Scientist: How does a binder hold a surface where aromatic and aliphatic side chains lie among acidic groups and loops of exposed backbone? It has greasy patches to cover and polar groups to accommodate. The target is a bacterial Immunity protein 35 domain-containing protein, possibly just one domain of it, and the binder is a 117-residue nanobody.

The target sequence is: MSKAITLIEAKIKAYAYLKENPVLINRMELIIIDEYTIEFEYGWAFFYQTKKFIETGDIFDAIVVGALIVNKFTGNLFETGTARTAEEYIEEYVEECRSKF

The starting nanobody is: QVQLVESGGGLVQAGGSLRLSCAASGIFGFFFRTAWYRQDPGKQRALVARILFNGRTKYDDSVKGRFTISRDNAKNTVHLQMNSLKPEDTAVYYCNAVYAFNLDEYWGQGTQVTVSS

In silico complex, binder last:
């Protein structure tokens, strides 16, 4: 049986997703904010923002985007919506994982 | 759902200290801005101190040098250390946060600080 991926491997997948699938922000550098990463039973939820927002703290430099969930057992990545909290999306994700066994 | 719960208020003599705490239930560490506001009887809420995502702080002039805002991301809490308290610091203090993820704004229920002369 394949072992779970590590946090480092998951973060690499998240950055690959951000670099390969820019919707409307091709010119913006996006940074995963490590201290806000949430570890849970099935993996990690990564929070990211523009480098400019991280440096300035100015709300006008921010983007509104979902969190990136990487499953440590499958390696699959899921981008959440933004209508709810990231924690609520994680709870939904966990429930779906448990119901599928 | 996100909830903000303040604690640490109470009655203290002038010159004393209090430490207010605000615990956020829900998503750890996702606030763009957290702040403390005060409300005097019959007045609108006024900013006392705020701390941004990147650690930058701002204080009302009346509390500079006496109050310190700080954030503990690991515990998803923000604190206001209130030193050299004066009777005019008496107010209800509210925790406020702007969620960085979707920019929603949240308020606590408030905690009473009373400074006796």
């Amino acid at each position: 049986m394949s072992k779970a991926i590590t946090l480092i491997e998951a973060k690499i997948k998240a950055y690959a997703y951000l670099k390969e699938n820019p919707v409307l922000i091709n010119r913006m550098e996006l940074i995963i904010i490590d201290e806000y990463t949430i570890e849970f039973e099935y993996g990690w939820a990564f929070f990211y923002q523009t480098k400019k927002f991280i440096e300035t703290g100015d709300i006008f430099d921010a983007i509104v985007v979902g969190a990136l969930i990487v499953n440590k057992f499958t390696g699959n990545l899921f981008e959440t919506g933004t209508a709810r909290t990231a924690e609520e999306y994680i709870e939904e994700y966990v429930e779906e994982c448990r119901s599928k066994f | 759902q996100v909830q903000l719960v303040e604690s640490g208020g109470g009655l203290v003599q002038a010159g004393g200290s209090l430490r207010l705490s605000c615990a956020a239930s829900g998503i750890f560490g996702f606030f763009f801005r957290t702040a403390w506001y005060r409300q005097d009887p019959g007045k609108q809420r006024a900013l006392v101190a705020r701390i941004l995502f990147n650690g930058r702080t701002k204080y009302d002039d009346s509390v500079k040098g006496r109050f310190t805002i700080s954030r503990d991301n690991a515990k998803n809490t923000v604190h206001l250390q209130m030193n050299s308290l004066k009777p005019e610091d008496t107010a209800v203090y509210y925790c406020n946060a702007v969620y960085a993820f979707n920019l929603d704004e949240y308020w606590g229920q408030g905690t009473q600080v009373t400074v006796s002369s």

Colleague: Every structure here is computed, and each verdict on binding is a prediction from a modelled interface rather than a measurement. Numbering runs sequentially along each chain, with no antibody scheme. We compare each variant with the parent sequence, meaning the best design so far.

Scientist: Is binding gained or reduced with G29V in CDR1 and F101E in CDR3?

Colleague: Reduced, the prediction says, so we keep the starting sequence. One mutation restricts a flexible glycine position, and the other exchanges a ring for a negative charge. Neither design can be placed reliably on the target, so contacts cannot explain the difference.

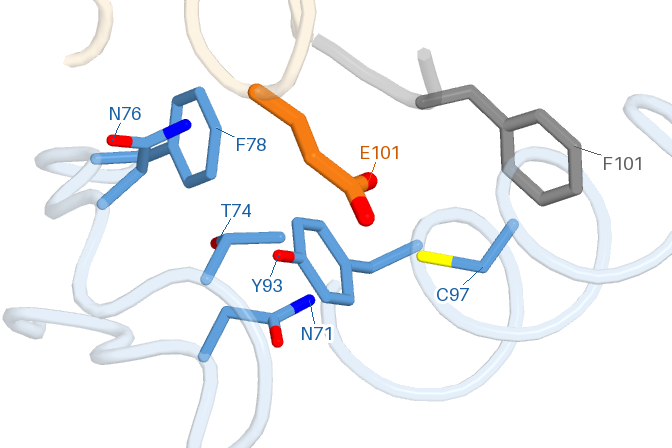
F101E, with the old binder laid onto the new pose, shows the old side chain in gray, the new one in orange and target residues including Asn76, Phe78 and Tyr93 in blue. The close-ups each come from a single predicted structure, whose polar contacts are dashed; the description keeps to bonds found in a majority of the models.

Scientist: How would binding shift if CDR1 took on F30Y and F32L?

Colleague: It is predicted to strengthen, and both mutations carry forward. The nanobody now settles into a definite position, with its Tyr30 against target Tyr36 and Ile38 and its Leu32 against target Phe53. A ring with a polar tip and a smaller hydrophobic neighbour may fit better than two phenylalanines, though their contributions cannot be separated.

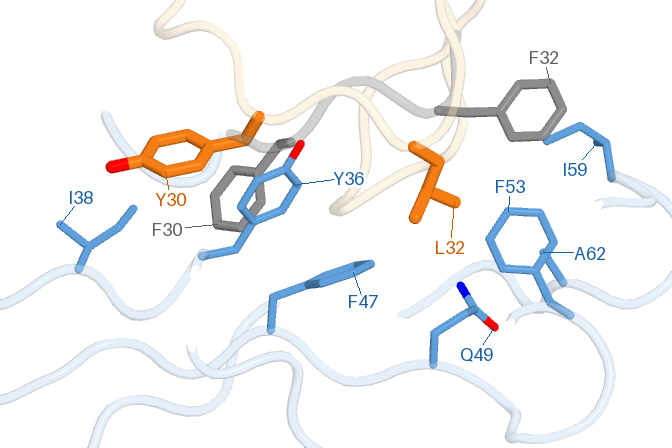
F30Y and F32L are shown with target Tyr36, Ile38, Phe47 and Phe53.

Scientist: With F101I, is binding tightened or loosened?

Colleague: Tightened, by the look of the model, so Ile101 stays. The binder's Phe101 lay against target Phe47, Ala67 and Ala86. Isoleucine meets Phe47, Thr82 and Ala86, and its backbone hydrogen-bonds to that of target Val65, although binder Ala100 leaves target Tyr36. The smaller side chain plausibly lets the main chains approach while still covering the hydrophobic patch.

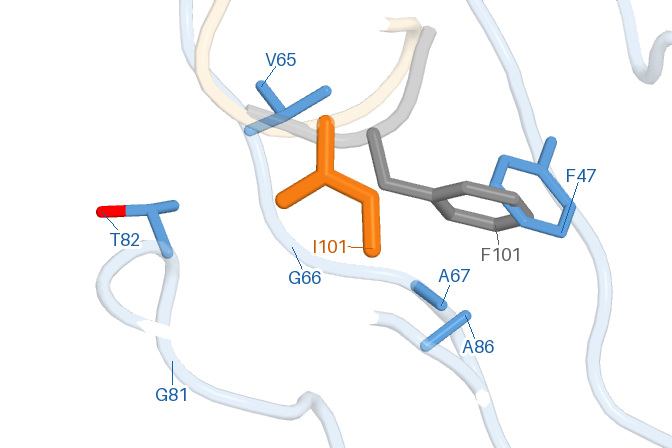
F101I is shown with target Phe47, Val65, Ala67, Thr82 and Ala86.

Scientist: What would you expect F31L in CDR1 and F53Y in CDR2 to do to binding, if anything?

Colleague: I would expect them to weaken it, so neither is kept. Binder residue 31 retains its backbone hydrogen bond to target Tyr36. The binder's Phe53 touches target Ile33, Tyr36, Ile54 and the target's own Phe53; tyrosine trades that last contact for Glu35. Binder Phe28 also loses target Glu87. The hydroxyl may suit this largely nonpolar patch poorly, but either mutation could be responsible.

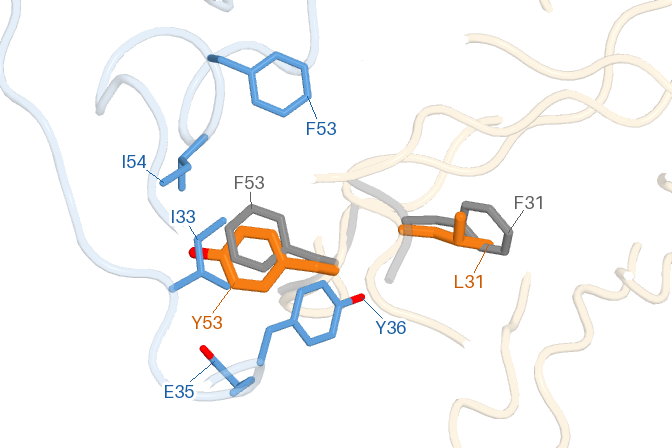
F31L and F53Y are shown with target Ile33, Glu35, Tyr36, Phe53 and Ile54.

Scientist: Would the R33Y variant bind better or worse than the parent sequence?

Colleague: Better, as modelled, and it becomes the parent. In CDR1, Arg33 rested on target Ile59, whereas Tyr33 only grazes it. Elsewhere, binder Asn54 gains contact with target Glu55. Removing a charge beside a hydrophobic residue might help, but the local contacts do not explain the gain.

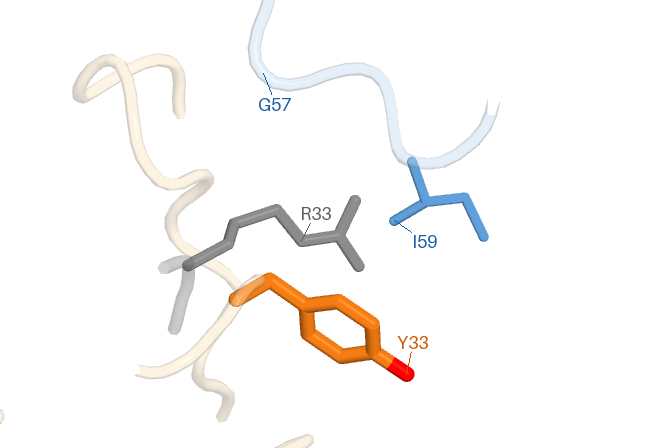
R33Y is shown with target Gly57 and Ile59.

Scientist: Do G29M and L32V bring a gain or a reduction in binding?

Colleague: A large predicted reduction, and both are dropped. The binder's Gly29 skims target Tyr36 and Phe47, while methionine finds no lasting partner. Its Leu32 spans target Phe53 and Ile59, but the shorter valine reaches only Phe53. New contacts form with target Thr82 and Thr85 as others disappear, including binder Tyr30's hydrogen bond to target Gln49. Lost reach at position 32 may be part of the cost.

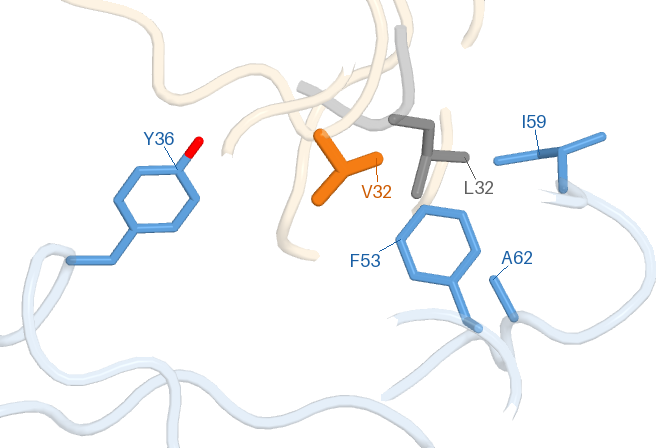
L32V is shown with target Tyr36, Phe53, Ile59 and Ala62.

Scientist: How would binding respond to G29R and N102G?

Colleague: It would probably strengthen, according to the model, and both join the parent sequence. Binder Arg29 only brushes target Tyr36. In CDR3, Asn102 hovered along target residues 82 to 85, whereas Gly102 makes a main-chain hydrogen bond with the backbone of target Val65. The nanobody also shifts: its Tyr30 gains target Ile38 and Glu87 and leaves Ile33, while its Phe28 loses target Ile38 and Ile90. Glycine's flexibility may permit the backbone pairing, though this variant does not isolate it.

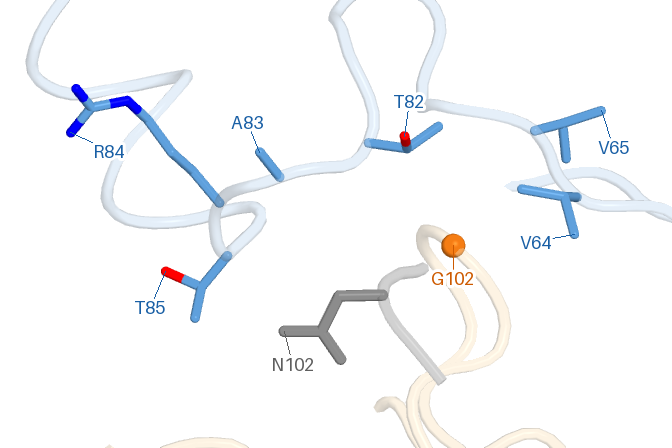
N102G is shown with target Val64, Val65 and Thr82 through Thr85.

Scientist: With Y30L, N54E and Y99R, one in each CDR, does binding tighten or loosen?

Colleague: It loosens in the prediction, so the parent stands. Binder Leu30 keeps target Tyr36, Ile38 and Phe47 but loses Glu87. Binder residue 54 remains at the edge of target Glu35, now with a like charge. The binder's Tyr99 lay on target Thr85 and hydrogen-bonded to the Ala86 backbone; arginine bonds to the Thr82 backbone instead. Binder Ala100 also loses target Phe47. Reduced packing and charge repulsion could both contribute.

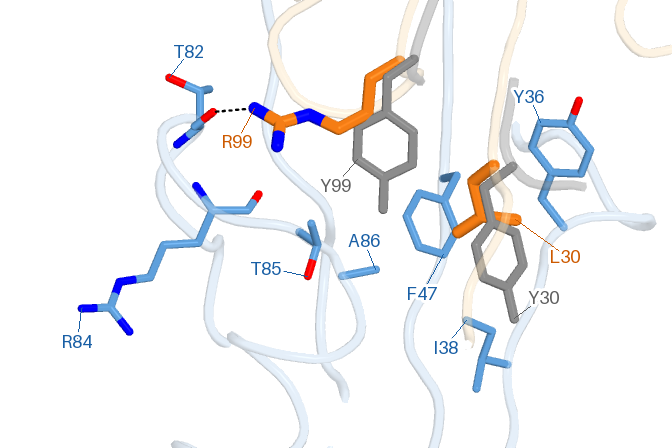
Y30L and Y99R are shown with target Tyr36, Ile38, Phe47, Thr82, Thr85 and Ala86.

Scientist: What should I expect from Y99W and I101M in CDR3?

Colleague: Much weaker predicted binding, so neither stays. Binder Trp99 still covers target Thr85 but lacks tyrosine's hydrogen bond to Ala86. Binder Met101 keeps target Phe47 and Ala86, adding Tyr89 and a backbone bond to Val65, yet gives up Gly66, Ala67 and Thr82. A compact, branched side chain may fill that space better, although the tryptophan could share the blame.

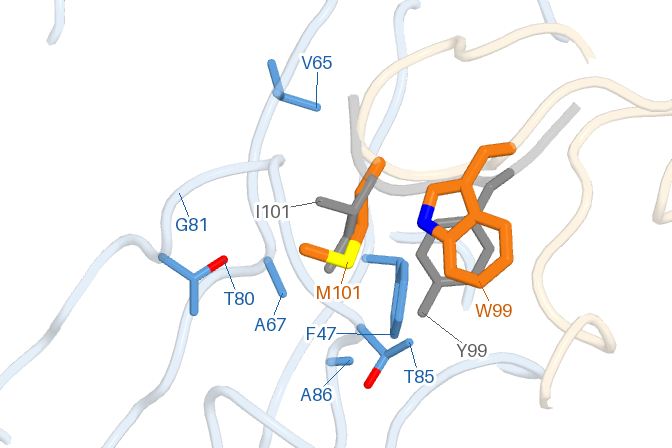
Y99W and I101M are shown with target Phe47, Val65, Ala67, Thr85 and Ala86.

Scientist: Would a variant with Y30D, Y99K and G102S bind better or worse than the parent sequence?

Colleague: Far worse, by prediction, and it is discarded. The model no longer finds a dependable binding position. In the parent, these binder residues supply a ring against target Tyr36, Ile38 and Phe47, another against Thr85, and the backbone bond to Val65. Aspartate would seem ill suited to a hydrophobic patch beside target Glu87, but there are no reliable new contacts to check.

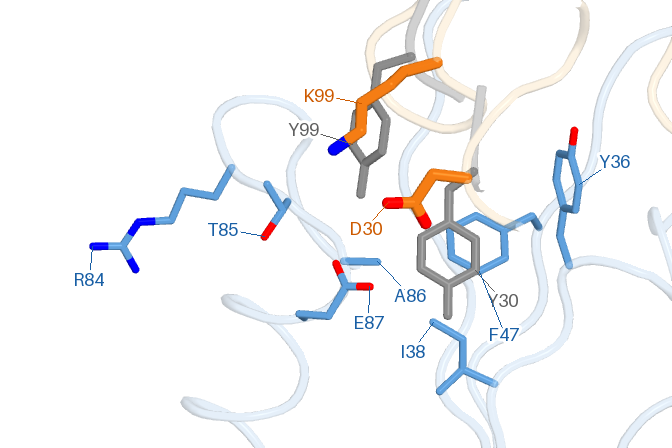
Y30D and Y99K are shown with target Tyr36, Ile38, Phe47, Thr85 and Glu87.

Scientist: Is binding gained or reduced with L32Y alone?

Colleague: Reduced, as computed, so leucine remains. Binder Leu32 touches target Gln49 and Phe53. Tyrosine keeps both, adds Ile33 and Tyr36, and hydrogen-bonds to the backbone of target Tyr48. Those extra contacts do not explain a loss; perhaps the ring crowds the site or its hydroxyl is costly to bury.

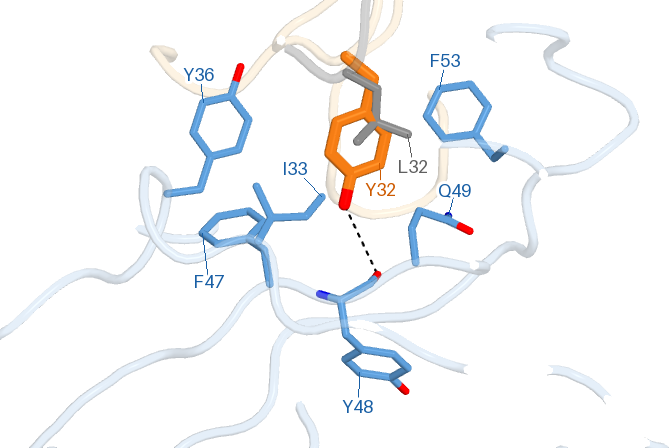
L32Y is shown with target Ile33, Tyr36, Tyr48, Gln49 and Phe53.

Scientist: How would binding shift if the nanobody took on R29Y, L32H and R56L?

Colleague: It is predicted to weaken sharply, and the parent is unchanged. Binder Tyr29 loses arginine's light touch on target Tyr36, and the more polar His32 keeps target Phe53 but not Gln49. In CDR2, Arg56 hydrogen-bonded to the backbone of target Ile54 and Glu55, which a leucine side chain cannot do. A new bond from binder Arg50 to target Gly57 apparently fails to cover these losses.

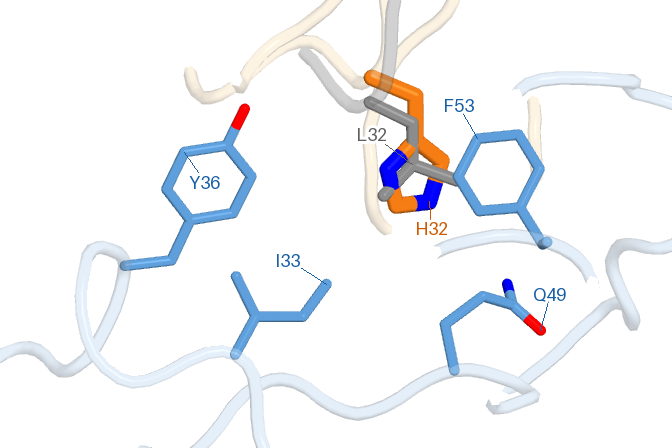
L32H is shown with target Ile33, Tyr36, Gln49 and Phe53.

Scientist: With Y30K and Y99T, is binding tightened or loosened?

Colleague: Seemingly neither; predicted binding is about the same, so we keep the parent. Binder Lys30 still lies along target Tyr36, Ile38 and Phe47, and forms a salt bridge with Glu87. Binder Thr99 loses tyrosine's hold on target Thr85 and Ala86, while binder Arg29 picks up Thr85. Lysine's hydrocarbon stem and charged tip may offset a loss at position 99, or both mutations may matter little.

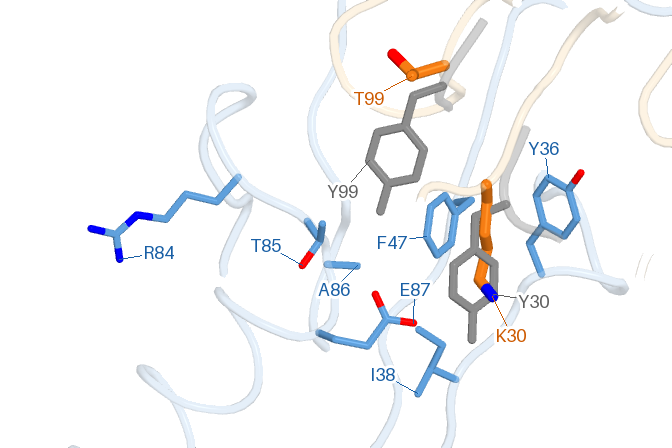
Y30K and Y99T are shown with target Tyr36, Ile38, Phe47, Thr85, Ala86 and Glu87.

Scientist: What would you expect R50G, L52W and F53L, all in CDR2, to do?

Colleague: Weaken binding greatly, going by the prediction, so none is retained. Binder Gly50 loses arginine's faint contact with target Thr56 and Gly57. Binder Trp52 stays on Gly57, adding a hydrogen bond there and contact with target Phe53. Binder Leu53, however, keeps only target Ile33 and Tyr36, losing Phe53 and Ile54, and binder Arg56 loses its bond to Ile54. I infer that the loop fits this helix less well overall.

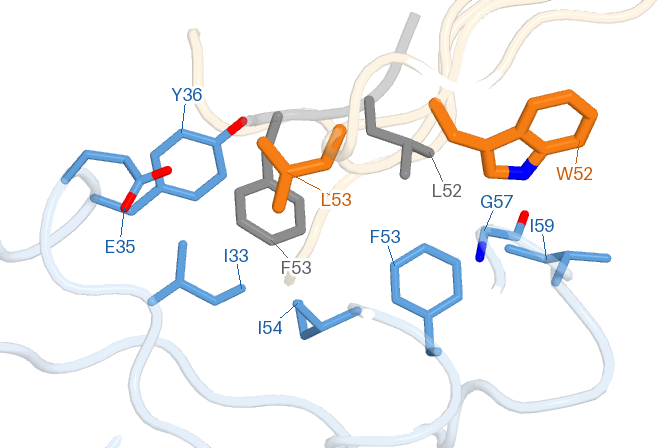
L52W and F53L are shown with target Ile33, Tyr36, Phe53, Ile54 and Gly57.

Scientist: Would G102S by itself bind better or worse than the parent sequence?

Colleague: Worse in the model, so glycine stays. Serine loses the backbone bond to target Val65 and merely brushes Val64 and Thr82. Its binder neighbour Ile101 also comes away from target Gly66 and Ala67. This single mutation suggests that even a small side chain disturbs the close approach of the two loops.

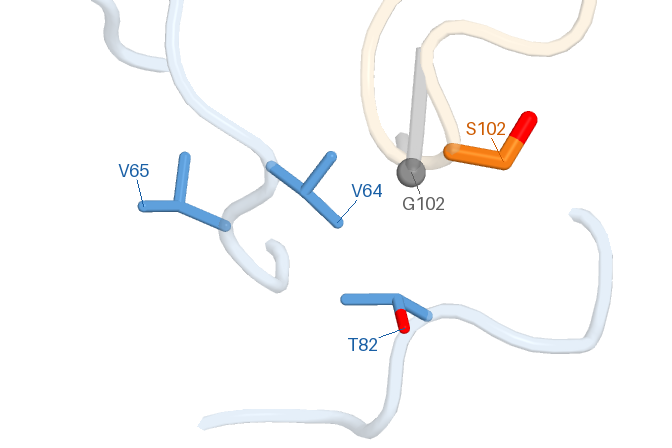
G102S is shown with target Val64, Val65 and Thr82.

Scientist: Is binding gained or reduced with A100L and G102W?

Colleague: Greatly reduced, the prediction says, and both are rejected. In the parent, Ala100 sits against target Phe47 and Gly102 pairs with target Val65; the variant has no trustworthy placement. Too much bulk in a closely fitted stretch of CDR3 is a reasonable guess.

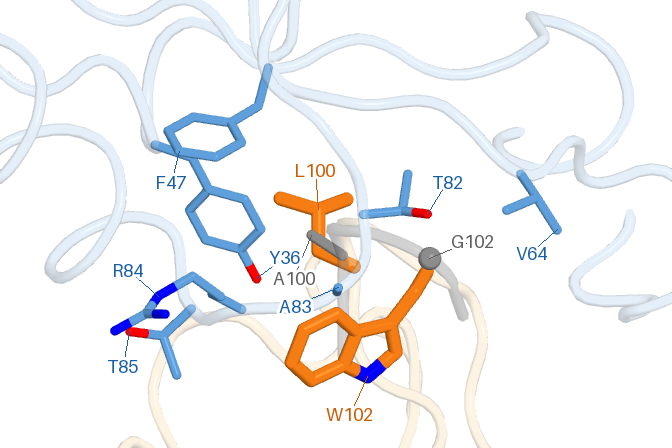
A100L and G102W are shown with target Tyr36, Phe47, Val64 and Thr82.

Scientist: How would binding shift with F31I, V98L and D104K?

Colleague: It is expected to strengthen, and all three are kept. Binder Ile31 preserves the backbone bond to target Tyr36. In CDR3, Val98 touched only target Ile59, while the longer leucine also reaches Phe53. Binder Asp104 grazed target Thr82, and lysine has no stable partner. Elsewhere, binder Arg29 forms a salt bridge with target Glu87 as binder Tyr30 moves from Glu87 to Ala86. On target Phe53, the binder's Tyr33 gains contact and its Phe53 loses it. Better hydrophobic coverage and charge pairing may both help, but no single mutation earns the credit.

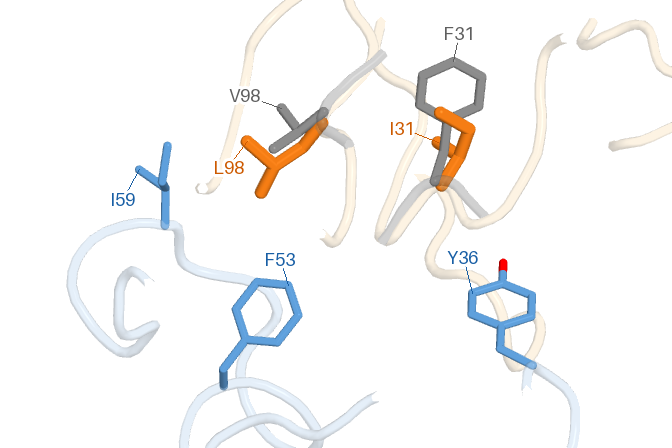
F31I and V98L are shown with target Tyr36, Phe53 and Ile59.

Scientist: Which design is best overall?

Colleague: That last variant, which carries G29R, F30Y, F31I, F32L, R33Y, V98L, F101I, N102G and D104K. It is predicted to bind far better than the start, with a confidently modelled interface.

Its sequence is: QVQLVESGGGLVQAGGSLRLSCAASGIFRYILYTAWYRQDPGKQRALVARILFNGRTKYDDSVKGRFTISRDNAKNTVHLQMNSLKPEDTAVYYCNALYAIGLKEYWGQGTQVTVSS

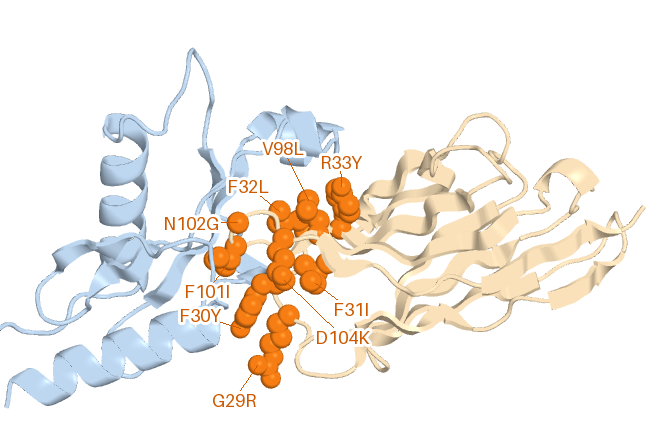
The final complex shows the target in pale blue and the binder in pale orange, with side chains that differ from the start as orange spheres.

Scientist: So what does this target want from a binder?

Colleague: The predictions favor hydrophobic side chains of fitting size on two patches. Around target Phe47, the binder uses tyrosine at 30, a small alanine at 100 and a branched isoleucine at 101. Around target Phe53 and Ile59, it uses leucines at 32 and 98 and tyrosine at 33, while its own Phe53 covers nearby target Ile33, Tyr36 and Ile54.

They also favor hydrogen bonds to the target's backbone. Binder Gly102 pairs with target Val65, beside binder Leu103 lying along target residues 62 to 64. Binder Arg50 and Arg56 reach the target backbone at Gly57, Ile54 and Glu55. Binder Tyr99 bonds to target Ala86, though threonine is tolerated there alongside Lys30. A positive side chain at binder position 29 or 30 can pair with target Glu87.

The clearest things to avoid are serine in place of the binder's Gly102 and tyrosine in place of its Leu32. Combined mutations also caution against bulk at 100 and 102, acids at 30 or 101, and replacing the binder's Phe53 or Arg56. Extra contacts alone do not ensure better predicted binding; the favored side chains cover the hydrophobic surface while leaving the backbones room to meet.